Scientist: What surface does this antibody Fv cover on V-type ATP synthase subunit F from Nitrososphaerota?

The target is: MIIYPRRIVMKLAAIGDDIFVSLWRFIGVEGYSVKSSDEFSKIFERLLKSDEYSALMIPESFLDLASKILEATVREGVEPLLIVVPERGSRKRVEDLRRKISMAMGVEIKF

The starting design is: VH: DVQLQESGPSLVKPSQTLSLTCSVTGDIDDVPSLSWIRKFPGNRLEYMGFVKKTGSAEYNPSLKSRISITRDTSKNQYYLDLNSVTTEDTATYYCANDNGDYWGQGTLVTVSA VL: DIVLTQSPATLSVTPGNSVSLSCRASQSVKVALHWYQQKSHESPRLLIKYADLPTSGIPSRFSGSGSGTDFTLSINSVETEDFGMYFCQQSRIYPYTFGGGTKLEIK

Here is the predicted structure of the unmutated complex.
């Protein structure tokens, strides 16, 4: 993977409930706490349209809504990578998450 | 919470430039871009264009030769300039955030000799 | 430009009855269709976004459905505060456009 830091700032954010966001804030990722689907849609739209973020971490429970918003949104520029995080842990999902985040950030991350 | 408020002249003469200001207060992170919409007599709404915080703007092609939407980051203000107005530009002008959650109160602008 | 055709232009209803308002797009807007209410001397109020997602604070009697070109706003048990103009708006293809509106009035 080739990273172009001169033109694109690599920036990550997480959107979810307080517990979800706290986990990401612990490892230094910006977190946006939401309590409803309307709040999620507002925050997700804001971050998507800002063009500031390379990746957005979302809980699996918001995947359908996020996909709907992405499908409906006309964009210029580079679309951020959506990283879907399961609410319930499994070894396979945890490993998939670790791999995806490591690829997006260019570093190895352990939970 | 975000509050939007339009300000500017209520009367403009034909061929002049209509200039309006939208002032944003509150949580400005909820306004990643600012849109201008106008409502003509007879309840027809027209989306005029928007400007992002980055300064990038998109305009309705029907207005592209006459419209400019800009911003001042230091004042949290956004501006609409519409050149060479005619009586057909008489409308209530609104500013709104991109997704339509927040609208200003609207300002009626009459174009009349 | 995408033309949004709203029908009926005027809908007379007795409070307590349910109504449906139609919005049809000249080409697919997928789910990028939003509904606004505007009462006299007020700014537009976003009710439903992305065809069926209610915004915070709207009464539960409002709901939306549809995708592609055919969309419906439903109001179950209309109340007196619901009278006014209703507009659909698409955000799929620039320039964004509004429908001509449906006036909901007391019968």
């Amino acid at each position: 993977m080739i990273i172009y830091p001169r033109r694109i700032v690599m920036k990550l954010a997480a959107i979810g409930d307080d517990i979800f966001v706290s986990l990401w804030r612990f490892i230094g990722v910006e977190g946006y706490s939401v309590k409803s689907s309307d709040e999620f849609s507002k925050i997700f739209e804001r971050l998507l349209k800002s063009d500031e973020y390379s990746a957005l971490m979302i809980p699996e429970s918001f995947l359908d809504l996020a996909s709907k918003i992405l499908e409906a949104t006309v964009r210029e520029g580079v679309e951020p990578l959506l990283i879907v995080v399961p609410e319930r842990g499994s070894r396979k999902r945890v490993e998939d998450l670790r791999r995806k985040i490591s690829m997006a950030m260019g570093v190895e991350i352990k939970f | 919470d975000v509050q939007l408020q339009e300000s500017g002249p209520s009367l403009v003469k034909p061929s002049q430039t209509l200039s309006l200001t939208c002032s944003v207060t509150g949580d400005i992170d909820d306004v990643p871009s600012l849109s201008w919409i106008r409502k003509f007599p007879g309840n027809r709404l027209e989306y005029m264009g928007f400007v992002k915080k980055t300064g990038s703007a998109e305009y309705n092609p029907s207005l592209k030769s006459r419209i400019s939407i800009t911003r001042d980051t230091s004042k949290n203000q956004y501006y609409l300039d519409l050149n060479s107005v005619t009586t057909e530009d008489t409308a209530t002008y609104y500013c709104a955030n991109d997704n339509g959650d927040y609208w200003g109160q609207g300002t009626l602008v009459t174009v009349s000799a | 430009d995408i033309v949004l055709t709203q029908s009926p232009a005027t809908l007379s209803v007795t409070p307590g009855n349910s109504v449906s308002l139609s919005c049809r797009a000249s080409q697919s807007v997928k789910v990028a269709l939003h509904w606004y209410q505007q009462k006299s001397h007020e700014s537009p109020r976003l009710l439903i976004k992305y065809a069926d997602l209610p915004t915070s604070g709207i009464p539960s009697r409002f709901s939306g459905s549809g995708s592609g070109t055919d969309f419906t706003l439903s109001i179950n048990s209309v109340e007196t505060e619901d009278f006014g103009m209703y507009f659909c708006q698409q955000s799929r293809i620039y320039p964004y456009t509004f429908g001509g509106g449906t006036k909901l009035e007391i019968k």

Colleague: It covers two helices. One is highly charged, presenting Asp38, Lys42, Glu45, Arg46 and Lys49. The other offers nonpolar Leu65, Ile69 and Ala72 beside Lys68 and Glu71. The structures and binding effects we discuss are all computed, not observed. Binder residues carry VH or VL, unmarked residues are the target's, and numbering is sequential along each chain.

Scientist: What is the verdict on VH P32V, K52R and S56K with VL R92L?

Colleague: Beneficial, by prediction, so this variant becomes the running best. In CDR-L3, VL Arg92 only grazes the stretch from Glu71 to Val74, whereas leucine rests against Ala72, plausibly a better match for its methyl group. In CDR-H2, VH Arg52 gives up the lysine's salt bridge to Asp51, and VH Lys56 finds no steady partner. VH Val32 in CDR-H1 meets Arg46 as the proline does. No single substitution can take the credit.

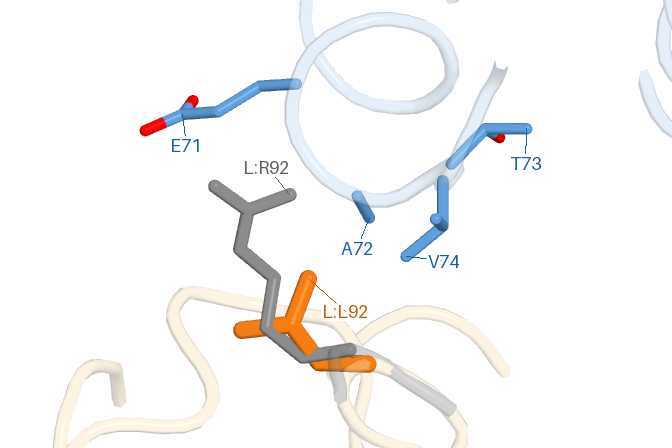
VL R92L beside Glu71, Ala72, Thr73 and Val74, with the old side chain gray, the new one orange and target residues blue. Here and below, any dashes link polar atoms that lie close in one sampled model; some don't hold up in repeat predictions, and the text doesn't count them.

Scientist: Does combining VH D30Q and R52K with VL Y50R and T55L disrupt association with the target?

Colleague: Yes, predicted association is severely disrupted. In CDR-L2, VL Tyr50 hydrogen-bonds to Glu45 and lies against Lys68, Ile69 and Ala72. Arginine forms a salt bridge with Glu45 but loses Lys68, and may fit between the helices less well than a ring. VL Leu55, like the threonine, skims Asp38. VH Lys52 recovers Asp51, but the salt bridges from VH Asp30 to Arg46 and VL Lys49 to Asp38 disappear.

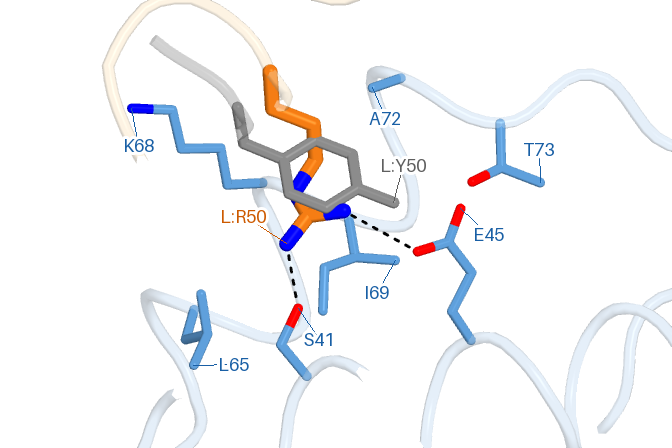
VL Y50R among Ser41, Glu45, Lys68, Ile69 and Ala72.

Scientist: What is the expected outcome of VL K30T and V31I relative to the running best?

Colleague: Binding is likely impaired. In CDR-L1, VL Lys30 lies along Glu71, which the shorter threonine hardly reaches. VL Ile31 keeps the valine's contact with Lys68, but Lys68 loses both VL Tyr50 and its salt bridge to VL Asp52. Disturbing that cluster may be the cost.

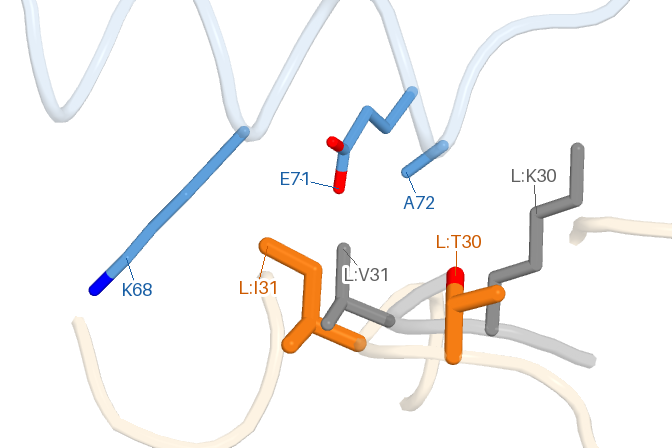
VL V31I and K30T with Lys68, Glu71 and Ala72.

Scientist: Is it true that VH D30Q with VL S91F would leave binding unaffected?

Colleague: Yes, modelled binding is essentially unaffected, and the running best stays. Neutral glutamine in CDR-H1 drops the salt bridge to Arg46, while one appears between VH Asp101 and Lys42, possibly compensating. In CDR-L3, phenylalanine only brushes Ala72, just as serine does.

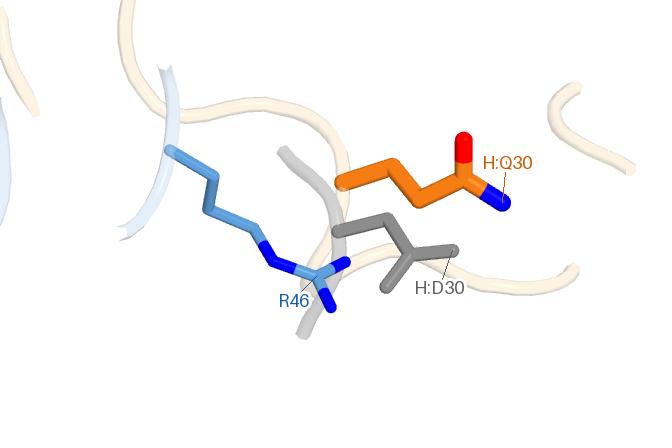
VH D30Q next to Arg46.

Scientist: What is predicted for binding with VH D30G and D101S plus VL K30H and T55P?

Colleague: Decline. Glycine forfeits the Arg46 salt bridge, serine in CDR-H3 loosens the contact with Lys42, and histidine loosens the one with Glu71. Proline remains at the fringe of Asp38. Shortening several contacting side chains at once may add up to the loss.

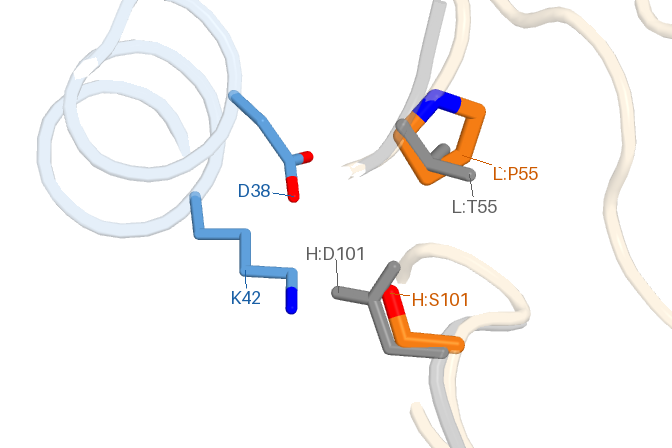
VH D101S and VL T55P with Asp38 and Lys42.

Scientist: Your verdict on VL D52Y and T55N?

Colleague: Detrimental, as computed. Both sit in CDR-L2. Tyrosine lies against Leu65 and Lys68 but sacrifices the aspartate's salt bridge to Lys68, suggesting that charge is worth more here than bulk. Asparagine makes only glancing contacts, and VL Lys49 ends up near the like-charged Lys42, which may also hurt.

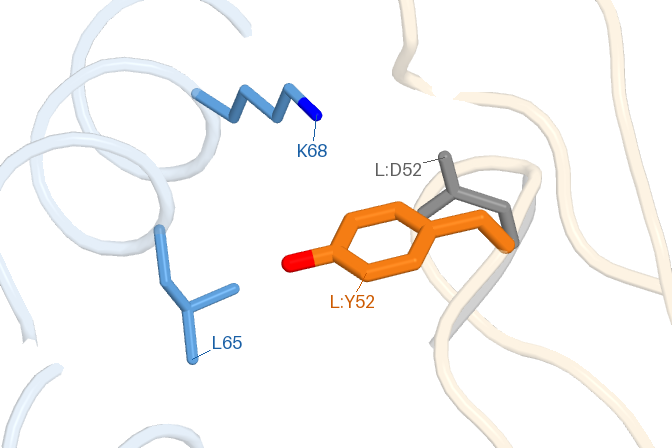
VL D52Y beside Leu65 and Lys68.

Scientist: Do VL A32P and K49H disrupt association?

Colleague: Yes, it is expected to weaken. Framework residue VL Lys49 makes a salt bridge to Asp38 and a hydrogen bond to Ser41. Histidine hydrogen-bonds to both but, being mostly neutral, probably cannot replace the charge pairing. Proline in CDR-L1 keeps the alanine's contact with Ala72, while VL Tyr50 loses Lys68 and Ala72.

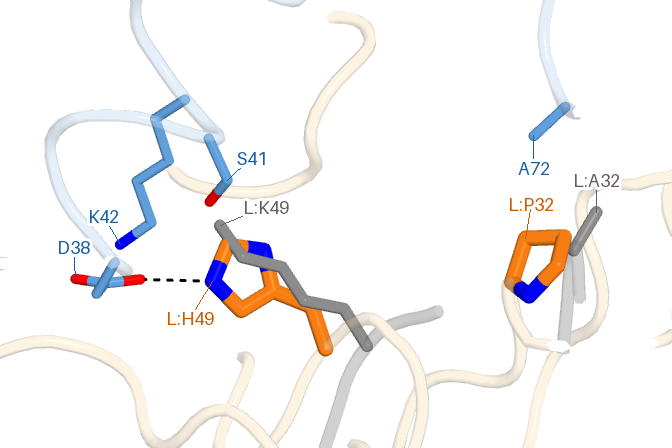
VL K49H and A32P with Asp38, Ser41, Lys42 and Ala72.

Scientist: How is VH D101Q with VL K30Y, Y50F and T55I expected to compare with the running best?

Colleague: It likely binds less well. Lacking a hydroxyl, VL Phe50 loses the hydrogen bond to Glu45. VH Asn99 loses its own bond to Glu45, and VH Asp98 its salt bridge to Lys49. These losses seem to outweigh a new hydrogen bond from VL Tyr30 to Glu71 and closer contact between VL Ile55 and Asp38. VH Gln101 still meets Lys42.

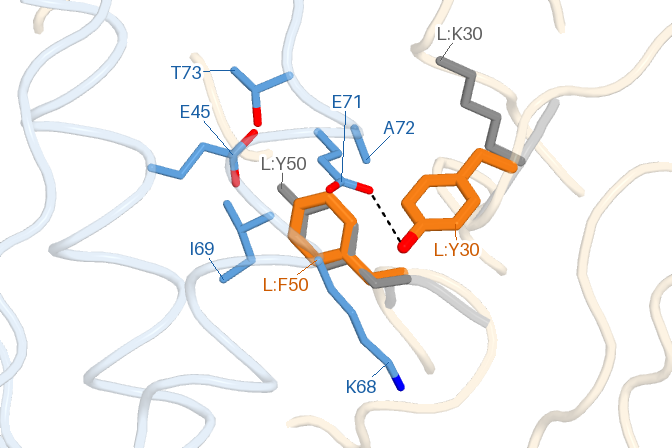
VL Y50F and K30Y with Glu45, Lys68, Ile69, Glu71 and Ala72.

Scientist: Would VH D30E and L34I leave binding unaffected?

Colleague: Yes, essentially, according to the prediction, and neither CDR-H1 substitution is kept. Glutamate preserves the charge but not the Arg46 salt bridge, and VH position 34 has no steady target contact either way. That bridge again looks dispensable.

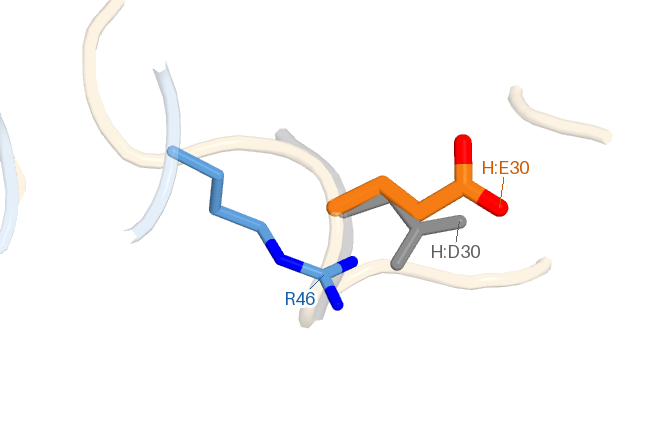
VH D30E next to Arg46.

Scientist: Give me a verdict on the modelled binding consequence of VH S33E with VL A32L.

Colleague: Improvement. This variant becomes the running best. In CDR-H1, VH Ser33 has no steady partner, whereas glutamate reaches Lys49 and forms a salt bridge, as VH Asp98 loses its own. Leucine extends the alanine's contact with Ala72 to Lys68 and Glu71, whose carbon stems can suit a nonpolar neighbour. VH Phe50 and VH Arg52 also engage Val74 in the adjoining target loop, though VH Asn99 releases Glu45. Either substitution, or both, could drive the gain.

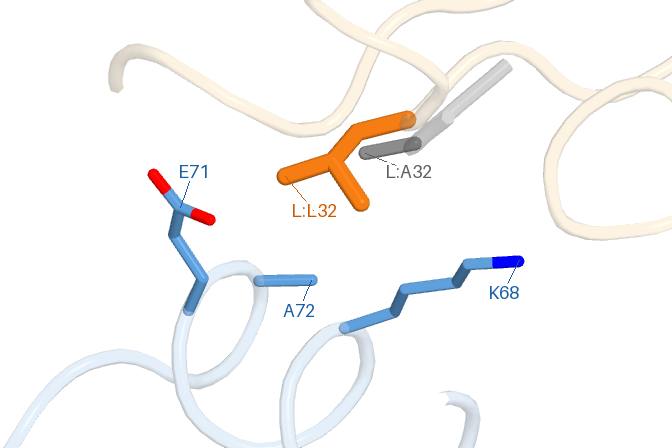
VL A32L with Lys68, Glu71 and Ala72, the old binder laid onto the new pose.

Scientist: And the verdict on VH V32I with VL S91Y?

Colleague: Predicted to be detrimental. Isoleucine adds Ser50 to the valine's contacts with Arg46 and Lys49, while tyrosine, like serine, scarcely meets Ala72. Elsewhere, Glu76 loses its salt bridge with VH Arg52 and its packing against VH Thr54. The added bulk may shift CDR-H2 on the target loop.

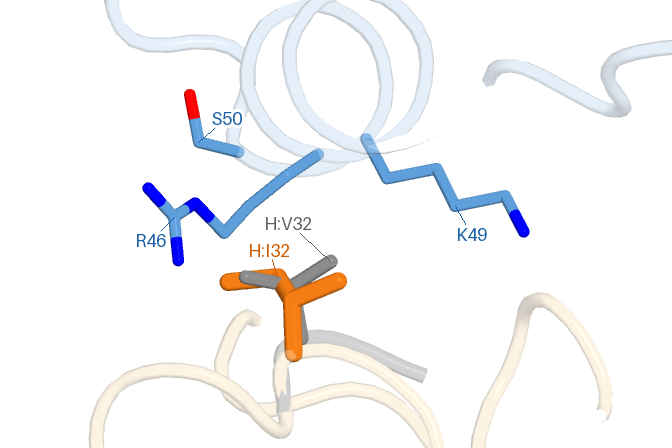
VH V32I beside Arg46, Lys49 and Ser50.

Scientist: Does VH F50R with VL L53V disrupt association?

Colleague: Yes, computed association falls sharply. VH Phe50 in CDR-H2 covers Val74, and VL Leu53 in CDR-L2 spans Ser37 and Leu65. Charged arginine and shorter valine hardly touch those partners. Losing nonpolar packing at two separate sites probably outweighs a new salt bridge from VH Lys56 to Glu76.

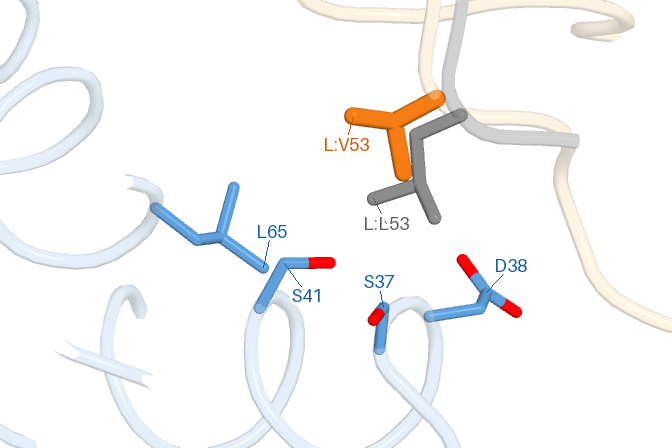
VL L53V with Ser37, Asp38, Ser41 and Leu65.

Scientist: What should we expect from VH I28V with VL S91V, relative to the running best?

Colleague: Likely improved binding, and both are carried forward. Valine settles against Ala72, which VL Ser91 only skirts. Neither phenylalanine nor tyrosine achieves that, so a compact nonpolar group seems to fit best. VH position 28 in CDR-H1 has no steady target contact before or after, though an indirect contribution remains possible.

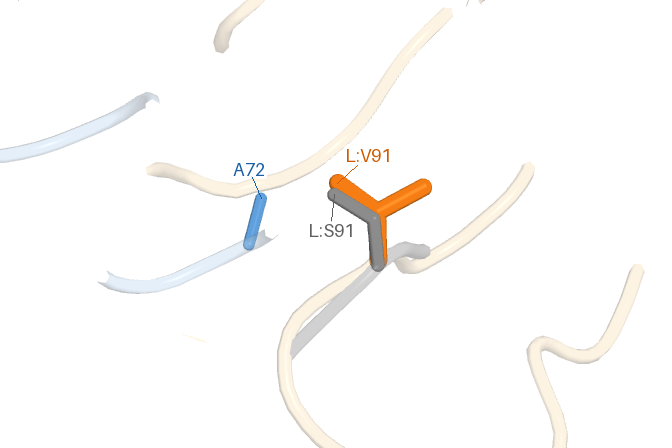
VL S91V next to Ala72.

Scientist: Is it true that VH D30L and D98Q would leave binding unaffected?

Colleague: No, predicted binding drops. Leucine stays against Arg46 without the salt bridge. In CDR-H3, glutamine removes a negative charge near Glu45 and hydrogen-bonds to Lys49, which looks helpful, while VH Arg52 shifts its packing from Lys49 to Val74 and Glu76. Since other variants tolerate losing the Arg46 bridge, the contacts don't clearly explain this result.

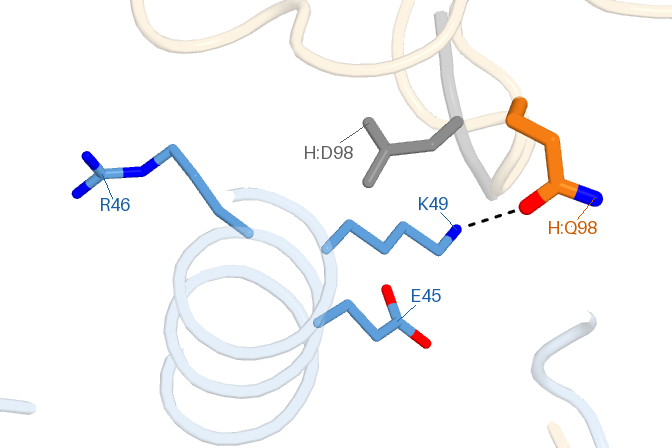
VH D98Q with Glu45, Arg46 and Lys49.

Scientist: What is the computed effect of VH F50W, E58Q and N99L with VL S56R?

Colleague: Decline. In CDR-H2, tryptophan keeps the Val74 contact while glutamine nearly loses it. Leucine in CDR-H3 gains packing against Lys42 and Glu45 but cannot pair with their charges. In CDR-L2, arginine retains only the backbone hydrogen bond to Asp38, where serine also bonds through its side chain. VL Val91 and VL Tyr94 lose Ala72 and Val74 respectively, so the cause may be shared.

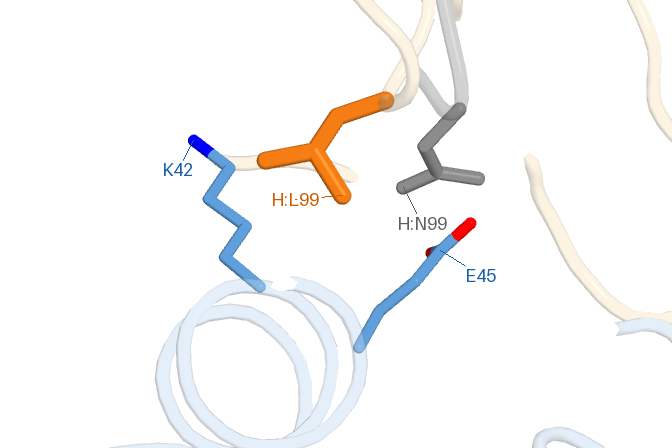
VH N99L beside Lys42 and Glu45.

Scientist: Which design is best overall?

Colleague: The one carrying VH I28V, P32V, S33E, K52R and S56K with VL A32L, S91V and R92L. It is predicted to bind far better than the start, and its interface is modelled with confidence.

Its sequence is: VH: DVQLQESGPSLVKPSQTLSLTCSVTGDVDDVVELSWIRKFPGNRLEYMGFVRKTGKAEYNPSLKSRISITRDTSKNQYYLDLNSVTTEDTATYYCANDNGDYWGQGTLVTVSA VL: DIVLTQSPATLSVTPGNSVSLSCRASQSVKVLLHWYQQKSHESPRLLIKYADLPTSGIPSRFSGSGSGTDFTLSINSVETEDFGMYFCQQVLIYPYTFGGGTKLEIK

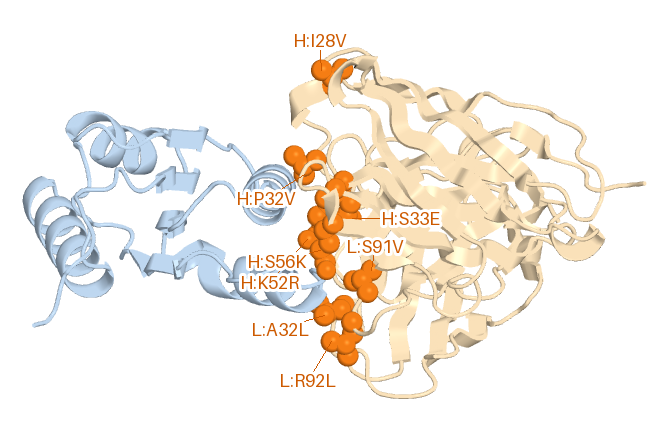
The whole final complex, with the target pale blue, the binder pale orange and side chains that differ from the start as orange spheres.

Scientist: So what does this target want from a binder?

Colleague: The predictions favor aliphatic side chains around Glu71 and Ala72, namely leucine at VL 32 and VL 92 and valine at VL 91. They also favor an acid at VH 33 for Lys49, and VH Arg52 reaching Glu76 and the Val74 backbone. Because substitutions come in groups, each assignment is an inference.

They favor keeping VL Tyr50, with its ring on the nonpolar patch and its hydroxyl on Glu45, along with VH Phe50 on Val74 and VL Leu53 on Leu65. The charged surface is served by VL Lys49 and VL Ser56 at Asp38, VL Asp52 at Lys68, and VL Lys30 at Glu71.

They argue against replacing those two aromatic rings with arginine, shortening side chains that already reach the target, and trading the VL salt bridges for neutral contacts. Large rings at VL 91 bring no predicted benefit.